The target was a helicase-associated domain-containing protein from an unclassified Pseudofrankia, possibly just one domain of it. The site considered here comprised a helical face, a strand and neighbouring loops.

Target sequence: MSAPPDPAAEAEAAEFERGLHAIRVHAAGHGTTEVPHGYVDESGFPLAVWVAVQREAHLEQRLGDARRAALVRLPGWRWLWRLSARLDRCDLLRPHSELENDSSQAR

Starting minibinder, 93 residues: SDLDPSARVRWRVDPSRSRASATFRHRLGGLLLYIRVTASADGSPPTVDVIIIDTEPPSDRDIRRIRRYLRRNRRRLRRLGRRARRRLRRARQ

The predicted pose of the binder on its target:
């Protein structure tokens, strides 16, 4: 007897697809995938929370390749904000946005 | 040992790029930060990246708060850099 499909995994996949649909609709209406802090869209979907969950999963290497690929296709999608400094001088931090390359962390 | 429940530093060593890093999470003024100290084998001063997970860019106030935190914790961050470099040297042997 083969194991039945995992209903929890199917529900989790459906939740991702709902969020992906929501952010696509947002981008189509607003020209960007940036959302205000705490934003809940018109249908009641907690879009800002969902985006933060995806970014954190990516940073912690828990986001699958298919999901990562779907998100980076979104117009204006960003993974994180980065500030850089040197500890010997405490030089000025310069904020910048970039797609973090996991190849520098993996391997 | 390094498995102390209060020890929350994640270590990464990349011998091919001659770099190693120590990363930990820190909450500051409602922001969740990932602070990464990176060292190289060549003795260059360590660098710090503050990675912010938020839907908006950090404000000038947030940047000032983060800069203050880094200054106050300079000694600890430098120690993490020395530990990262030591790990890199061992991996390259």
């Amino acid at each position: 007897m083969s194991a039945p499909p995992d209903p929890a995994a199917e529900a989790e996949a459906a939740e991702f697809e709902r969020g992906l649909h929501a952010i696509r609709v947002h981008a189509a209406g607003h020209g960007t995938t940036e959302v205000p802090h705490g934003y809940v869209d018109e249908s009641g979907f907690p879009l800002a929370v969902w985006v933060a969950v995806q970014r954190e999963a990516h940073l912690e290497q828990r986001l699958g390749d298919a999901r990562r690929a779907a998100l980076v296709r979104l117009p204006g999608w960003r993974w994180l904000w980065r500030l850089s400094a040197r500890l010997d001088r405490c030089d000025l931090l310069r904020p910048h946005s970039e797609l973090e390359n996991d190849s520098s962390q993996a391997r | 040992s390094d498995l102390d429940p209060s020890a929350r530093v994640r270590w990464r060593v990349d011998p091919s790029r001659s770099r190693a890093s120590a990363t930990f999470r820190h909450r500051l003024g409602g922001l969740l930060l990932y602070i990464r100290v990176t060292a190289s084998a060549d003795g260059s001063p360590p660098t710090v990246d503050v990675i912010i997970i938020d839907t908006e860019p950090p404000s000038d106030r947030d940047i000032r708060r983060i800069r203050r935190y880094l200054r106050r914790n300079r000694r600890r961050l430098r120690r993490l850099g020395r530990r990262a470099r030591r790990r890199l040297r061992r991996a390259r042997q």

All structures were computed, and every change in binding reflects how a prediction model rated that variant's interface, with nothing measured. Each round made swaps in the reference, the best design up to that point.

## Round 1: positions 36, 51 and 70

The starting binder had no reliable placement on the target, so its residues had no assignable contacts. The first swaps were R to M at position 36 and I to Q at position 51, both in strands, and L to R at position 70 in the helix. Predicted affinity fell. The variant also lacked a dependable pose, leaving the cause unclear.

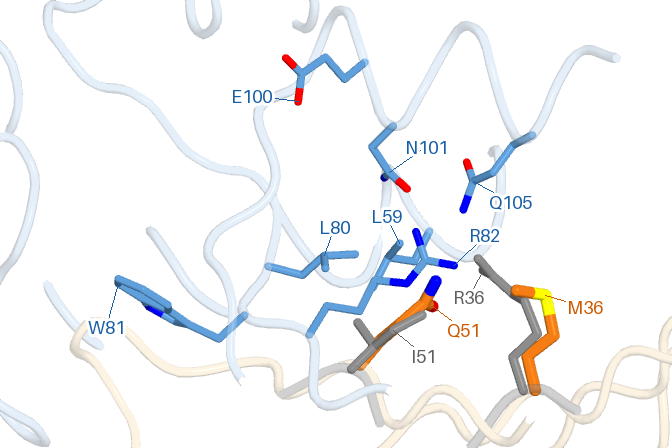
The binder swaps I to Q at 51 and R to M at 36, with target residues including L59, L80 and R82; old side chains are gray, new ones orange and target residues blue. Only one of the repeated predictions is pictured each time, with dashes for its possible hydrogen bonds; some don't hold up in repeat predictions, and the text doesn't count them.

## Round 2: position 49

D to Q at position 49 removed a negative charge from the fourth strand of the still unplaced binder. The swap was predicted to be harmless but no help, and the pose remained uncertain.

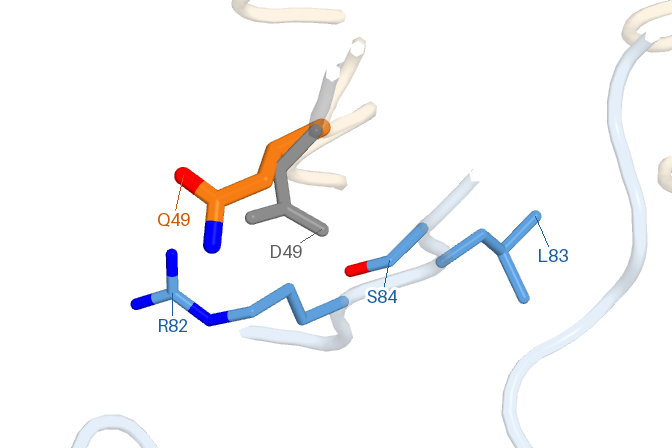
D to Q at binder position 49, with target R82, L83 and S84.

## Round 3: position 12

R to D at position 12 reversed a charge on the first strand, where no partner could be assigned. Predicted affinity stayed about level, and no trustworthy pose emerged.

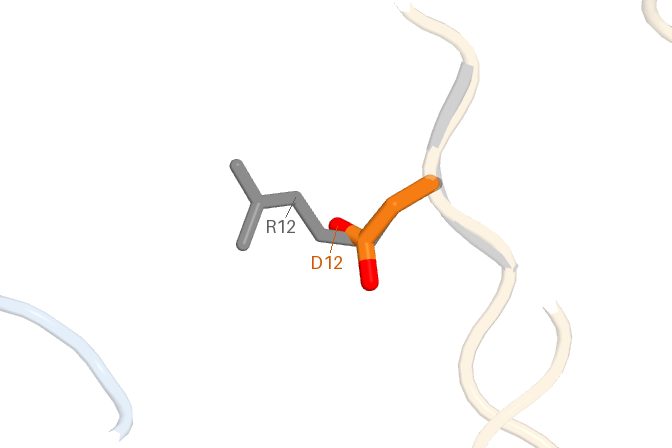
R to D at binder position 12, with the old binder overlaid on the new pose and no target residue near enough to draw.

## Round 4: positions 49, 55 and 78

Again without known contacts, the swaps were D to G at position 49, T to L at loop position 55 and R to Y at helix position 78. The variant underperformed in silico, with no credible pose to explain why.

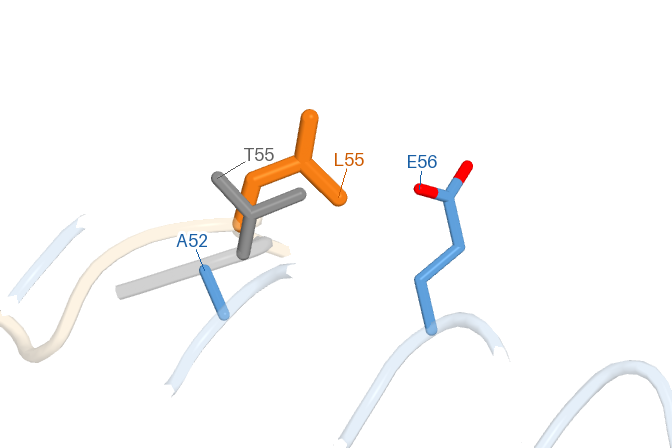
T to L at binder position 55, with the old binder overlaid on the new pose and target A52 and E56 shown.

## Round 5: positions 55, 56 and 63

T to G at position 55 and E to G at position 56 stripped side chains from the loop after the fourth strand, alongside I to H at helix position 63. None had an established partner. This variant was far more likely to bind, by the model, and became the reference.

A defined pose appeared. The binder's G55 backbone hydrogen-bonded to target R55, and G56 to the target's V35 backbone and W81, while H63 grazed target L83. Glycine's flexibility may have let the loop settle against the target, although no swap was tested alone.

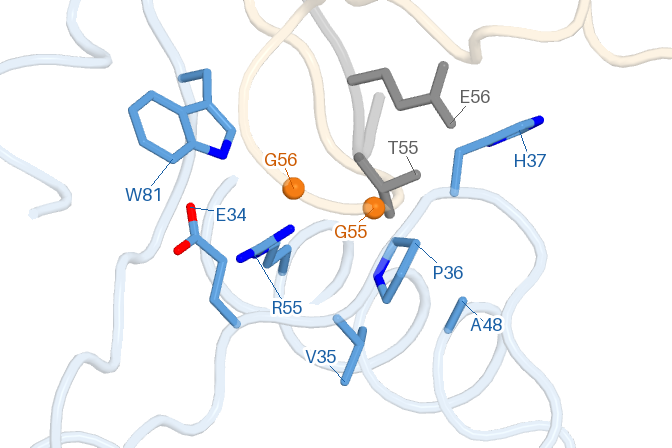
T to G at binder position 55 and E to G at 56, with target residues including V35, R55 and W81.

## Round 6: position 30

G to L at position 30 altered a loop residue whose backbone hydrogen-bonded to target H37. The swap was predicted to diminish binding. Leucine lay against H37 instead, and the bond from binder G56 to target W81 disappeared. Packing was apparently a poor exchange for the hydrogen bonding.

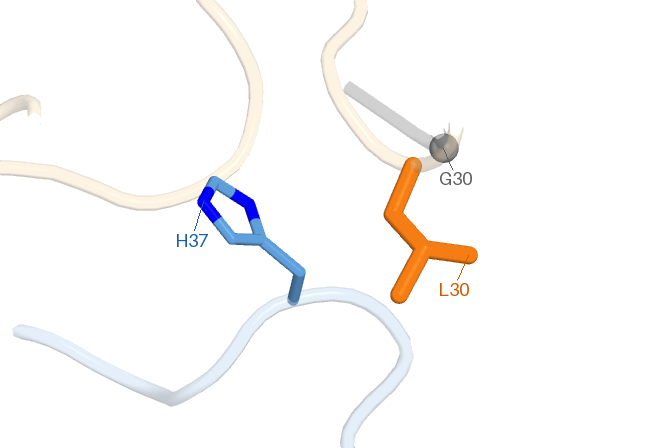
G to L at binder position 30, with target H37.

## Round 7: positions 10, 52 and 57

The swaps were R to P at position 10, I to Y at position 52 and P to R at position 57. Binder R10 had brushed target E60, I52 had paired with the target's W81 backbone and contacted W81 and L83, and P57 had rested on target E34 and W81. Together they were predicted to be harmful.

The new R57 formed a salt bridge with target E34, but Y52 lost L83 and P10 had no stable partner. Proline, lacking a backbone hydrogen-bond donor, may also have disturbed its strand.

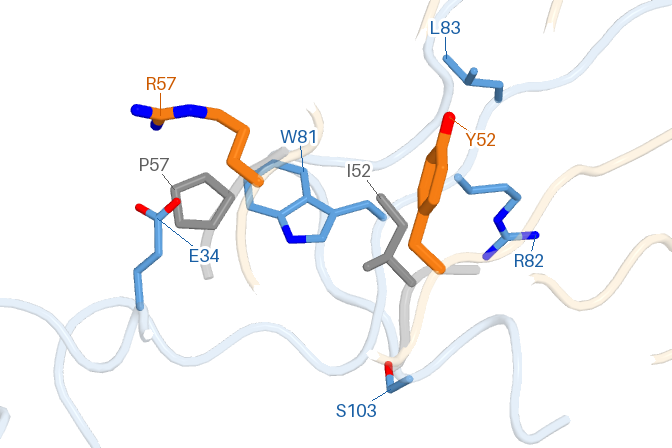
I to Y at binder position 52 and P to R at 57, with target residues including E34, W81 and L83.

## Round 8: position 54

D to R at position 54 replaced a loop residue hydrogen-bonded to target H37. Predicted affinity dropped. Arginine leaned on H37 and bonded through its backbone to target R55, while binder I53 lost its own bond to R55. A long, positive side chain probably fitted poorly so near a target arginine.

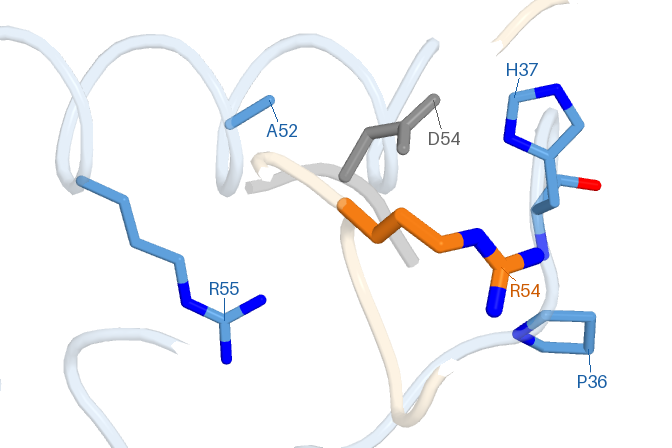
D to R at binder position 54, with target residues including H37 and R55.

## Round 9: positions 49, 56 and 71

D to K at position 49 changed a residue that lay against target R82 and hydrogen-bonded to S84. G to M at position 56 changed the glycine bonded to target V35 and W81, and R to M at position 71 a slight contact with target L93. The design was less likely to bind, by the model.

Binder K49 brought positive charge close to target R82, and the loop's hydrogen bonds at 55 and 56 vanished. Either could have outweighed the new packing of M56 on target V35 and P36, and of M71 on L92.

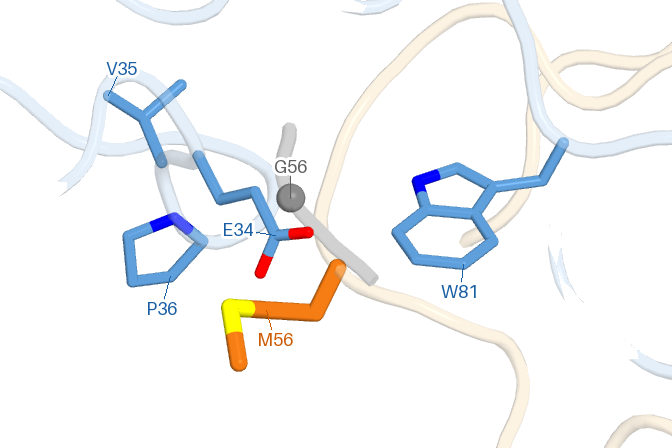
G to M at binder position 56, with target E34, V35, P36 and W81.

## Round 10: positions 44, 49 and 52

This round combined S to G at position 44, which had skimmed target R86, with D to E at position 49 and I to M at position 52, both facing the target strand. It underperformed the reference in silico.

Binder E49 gained a salt bridge with target R82 but lost the S84 bond, M52 kept only its backbone pairing, and G44 made no lasting contact. The original side chains plausibly fitted the strand more closely.

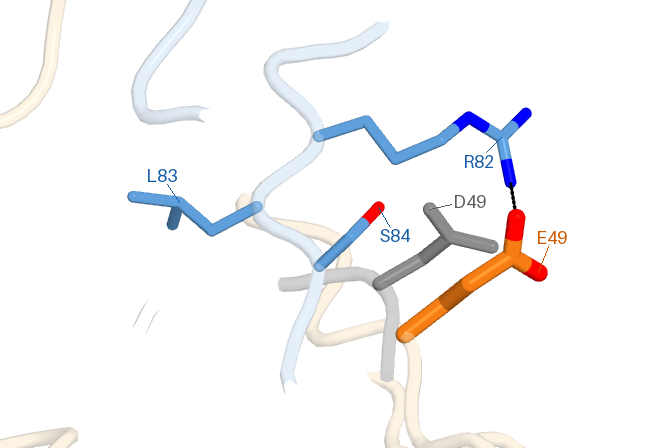
D to E at binder position 49, with target R82, L83 and S84.

## Round 11: positions 49, 57 and 58

D to E at position 49, beside target R82 and S84, was joined by P to M at position 57 and P to R at position 58. Both prolines had rested on target W81. Predicted affinity fell sharply, and the model could no longer place the binder reliably. The prolines may have held the loop in shape, though their role was not isolated.

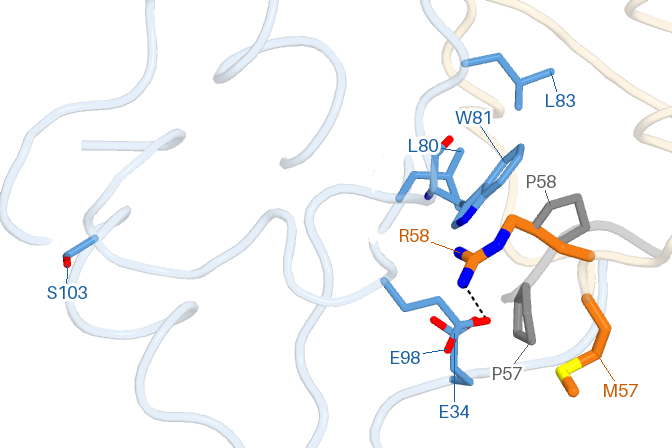
P to M at binder position 57 and P to R at 58, with target residues including E34, W81 and L83.

## Round 12: position 53

I to L at position 53 altered a loop residue that had engaged only target R55, through its backbone. The swap was predicted to boost binding and was carried forward.

Leucine kept that bond and nestled against target A52, R55 and E56, probably because branching farther from the backbone suited the helix surface. Binder I51 also gained contact with target R82, although hydrogen bonds from binder Y34 to target E56 and binder G56 to target W81 were lost.

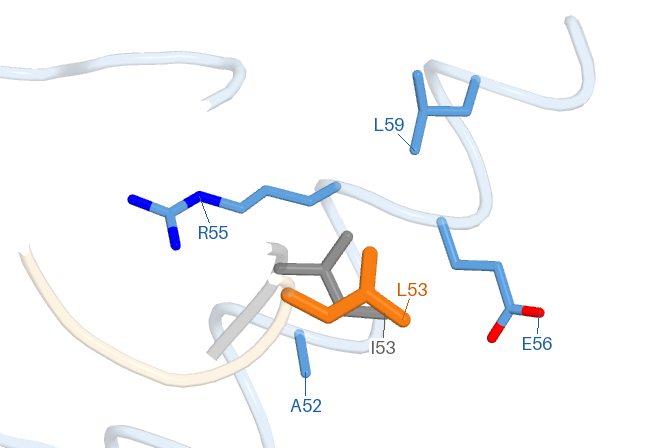
I to L at binder position 53, with target A52, R55, E56 and L59.

## Round 13: position 27

R to Q at position 27 affected a second-strand residue with no persistent target contact. The prediction was essentially unchanged, and the swap was not kept. Glutamine likewise found no partner.

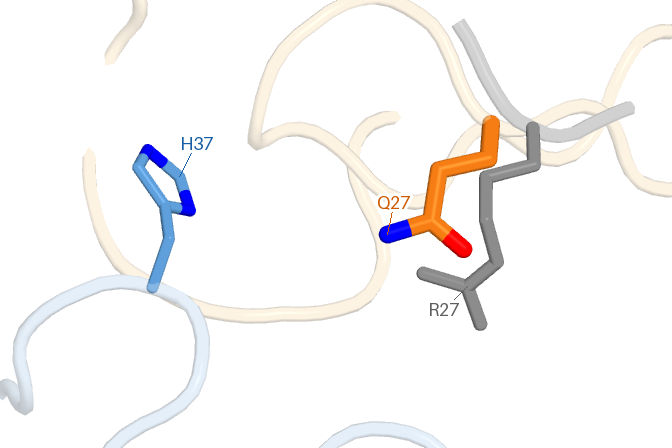
R to Q at binder position 27, with target H37.

## Round 14: position 66

I to V at position 66 shortened a helix residue that lightly touched target L83. It was predicted to be neutral and was not retained. Valine packed against L83, suggesting that either hydrophobic side chain served.

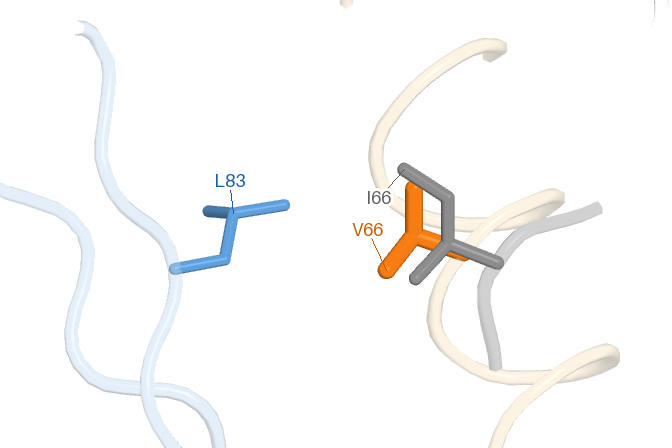
I to V at binder position 66, with target L83.

## Round 15: position 54

D to N at position 54 neutralised a residue that now contacted target A48 and bonded through its backbone to H37. The variant outperformed the reference in silico and replaced it.

Asparagine kept only the A48 contact, so the contacts did not explain the gain. Given arginine's earlier result, a compact, uncharged side chain may suit this partly nonpolar spot.

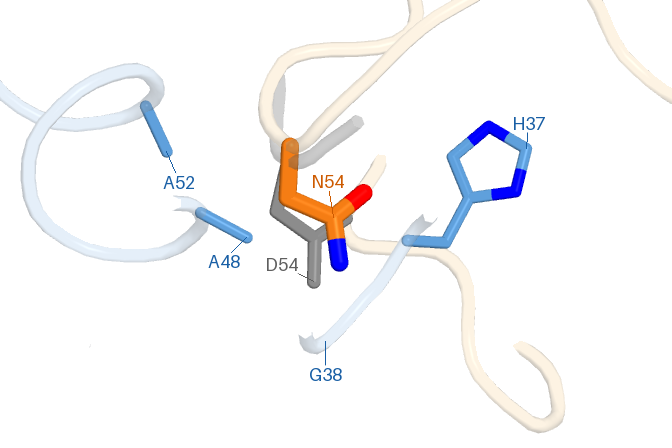
D to N at binder position 54, with target H37, G38, A48 and A52.

## Round 16: positions 48, 51 and 52

The fourth strand received V to I at position 48, I to V at position 51 and I to R at position 52. Binder V48 had engaged target A85 and L87, I51 had touched L59, L80 and R82, and I52 had made backbone bonds to R55 and W81. The set was predicted to be very harmful.

Position 48 kept its contacts, but V51 lost target R82 and R52 lost its backbone bonds. Arginine near target R55 may have unseated the strand's end, and the loop's bond to target V35 also broke.

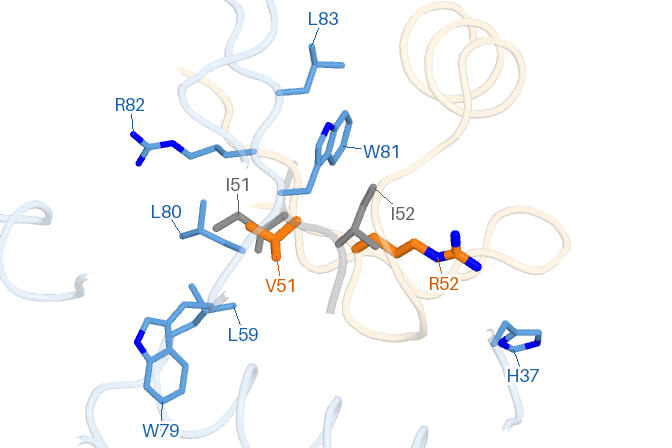
I to V at binder position 51 and I to R at 52, with target residues including L59, W81 and R82.

## Round 17: positions 49, 52 and 74

The swaps were D to N at position 49, I to Y at position 52 and R to Q at position 74. These residues had respectively met target R82 and S84, bonded to R55 and W81, and brushed L87 and R89. The design was much less likely to bind, by the model.

Binder N49 and Q74 preserved their contacts, whereas Y52 lost the bond to target R55 and the adjoining loop lost contacts with A48 and H37. Tyrosine's bulk, or the missing negative charge near target R82, may have been responsible.

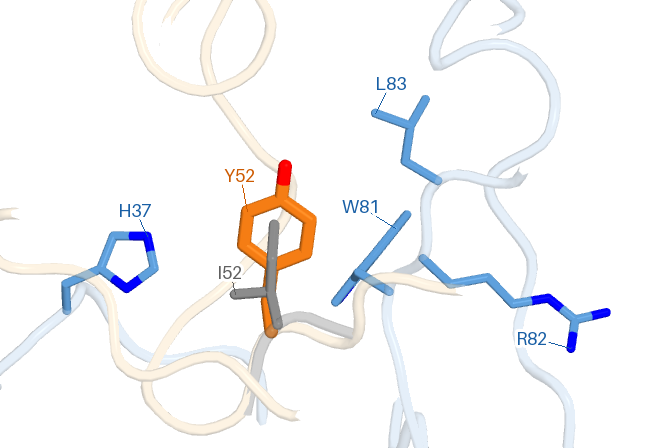
I to Y at binder position 52, with target H37, W81, R82 and L83.

## What the target asks of a binder

The best design came from round 15 and carried G55, G56, H63, L53 and N54. It had a confidently modelled interface and was predicted to bind far better than the start.

Final sequence: SDLDPSARVRWRVDPSRSRASATFRHRLGGLLLYIRVTASADGSPPTVDVIILNGGPPSDRDHRRIRRYLRRNRRRLRRLGRRARRRLRRARQ

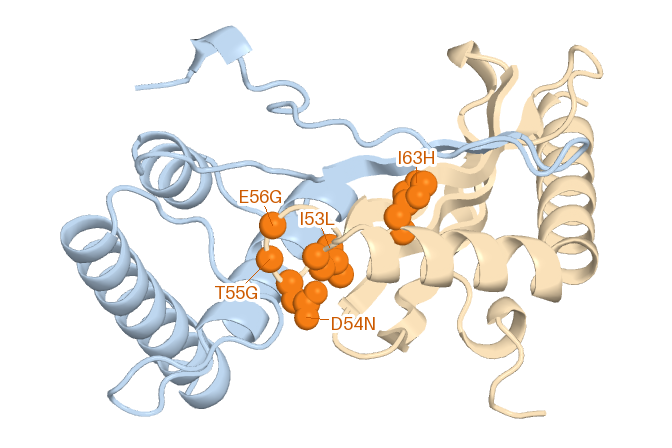
The final complex, with the target pale blue, the binder pale orange and side chains differing from the start as orange spheres.

The predictions favour a binder strand whose V48, V50 and I52 pair with the backbone of target A85, L83 and W81. They favour D49 beside target R82 and S84, hydrophobic I51, and a following loop of leucine at 53, compact neutral asparagine at 54, glycines at 55 and 56 and prolines at 57 and 58. Around this core, binder R10, R12 and R25 formed salt bridges with the target's acidic E56 and E60, while the binder helix covered target L83, L87 and L93.

The predictions argue against leucine at 30 and arginine at 54. Less certainly, because these swaps came in combinations, they also disfavour positive charge at 49, larger side chains at 55 and 56, and replacing I52 or the loop prolines.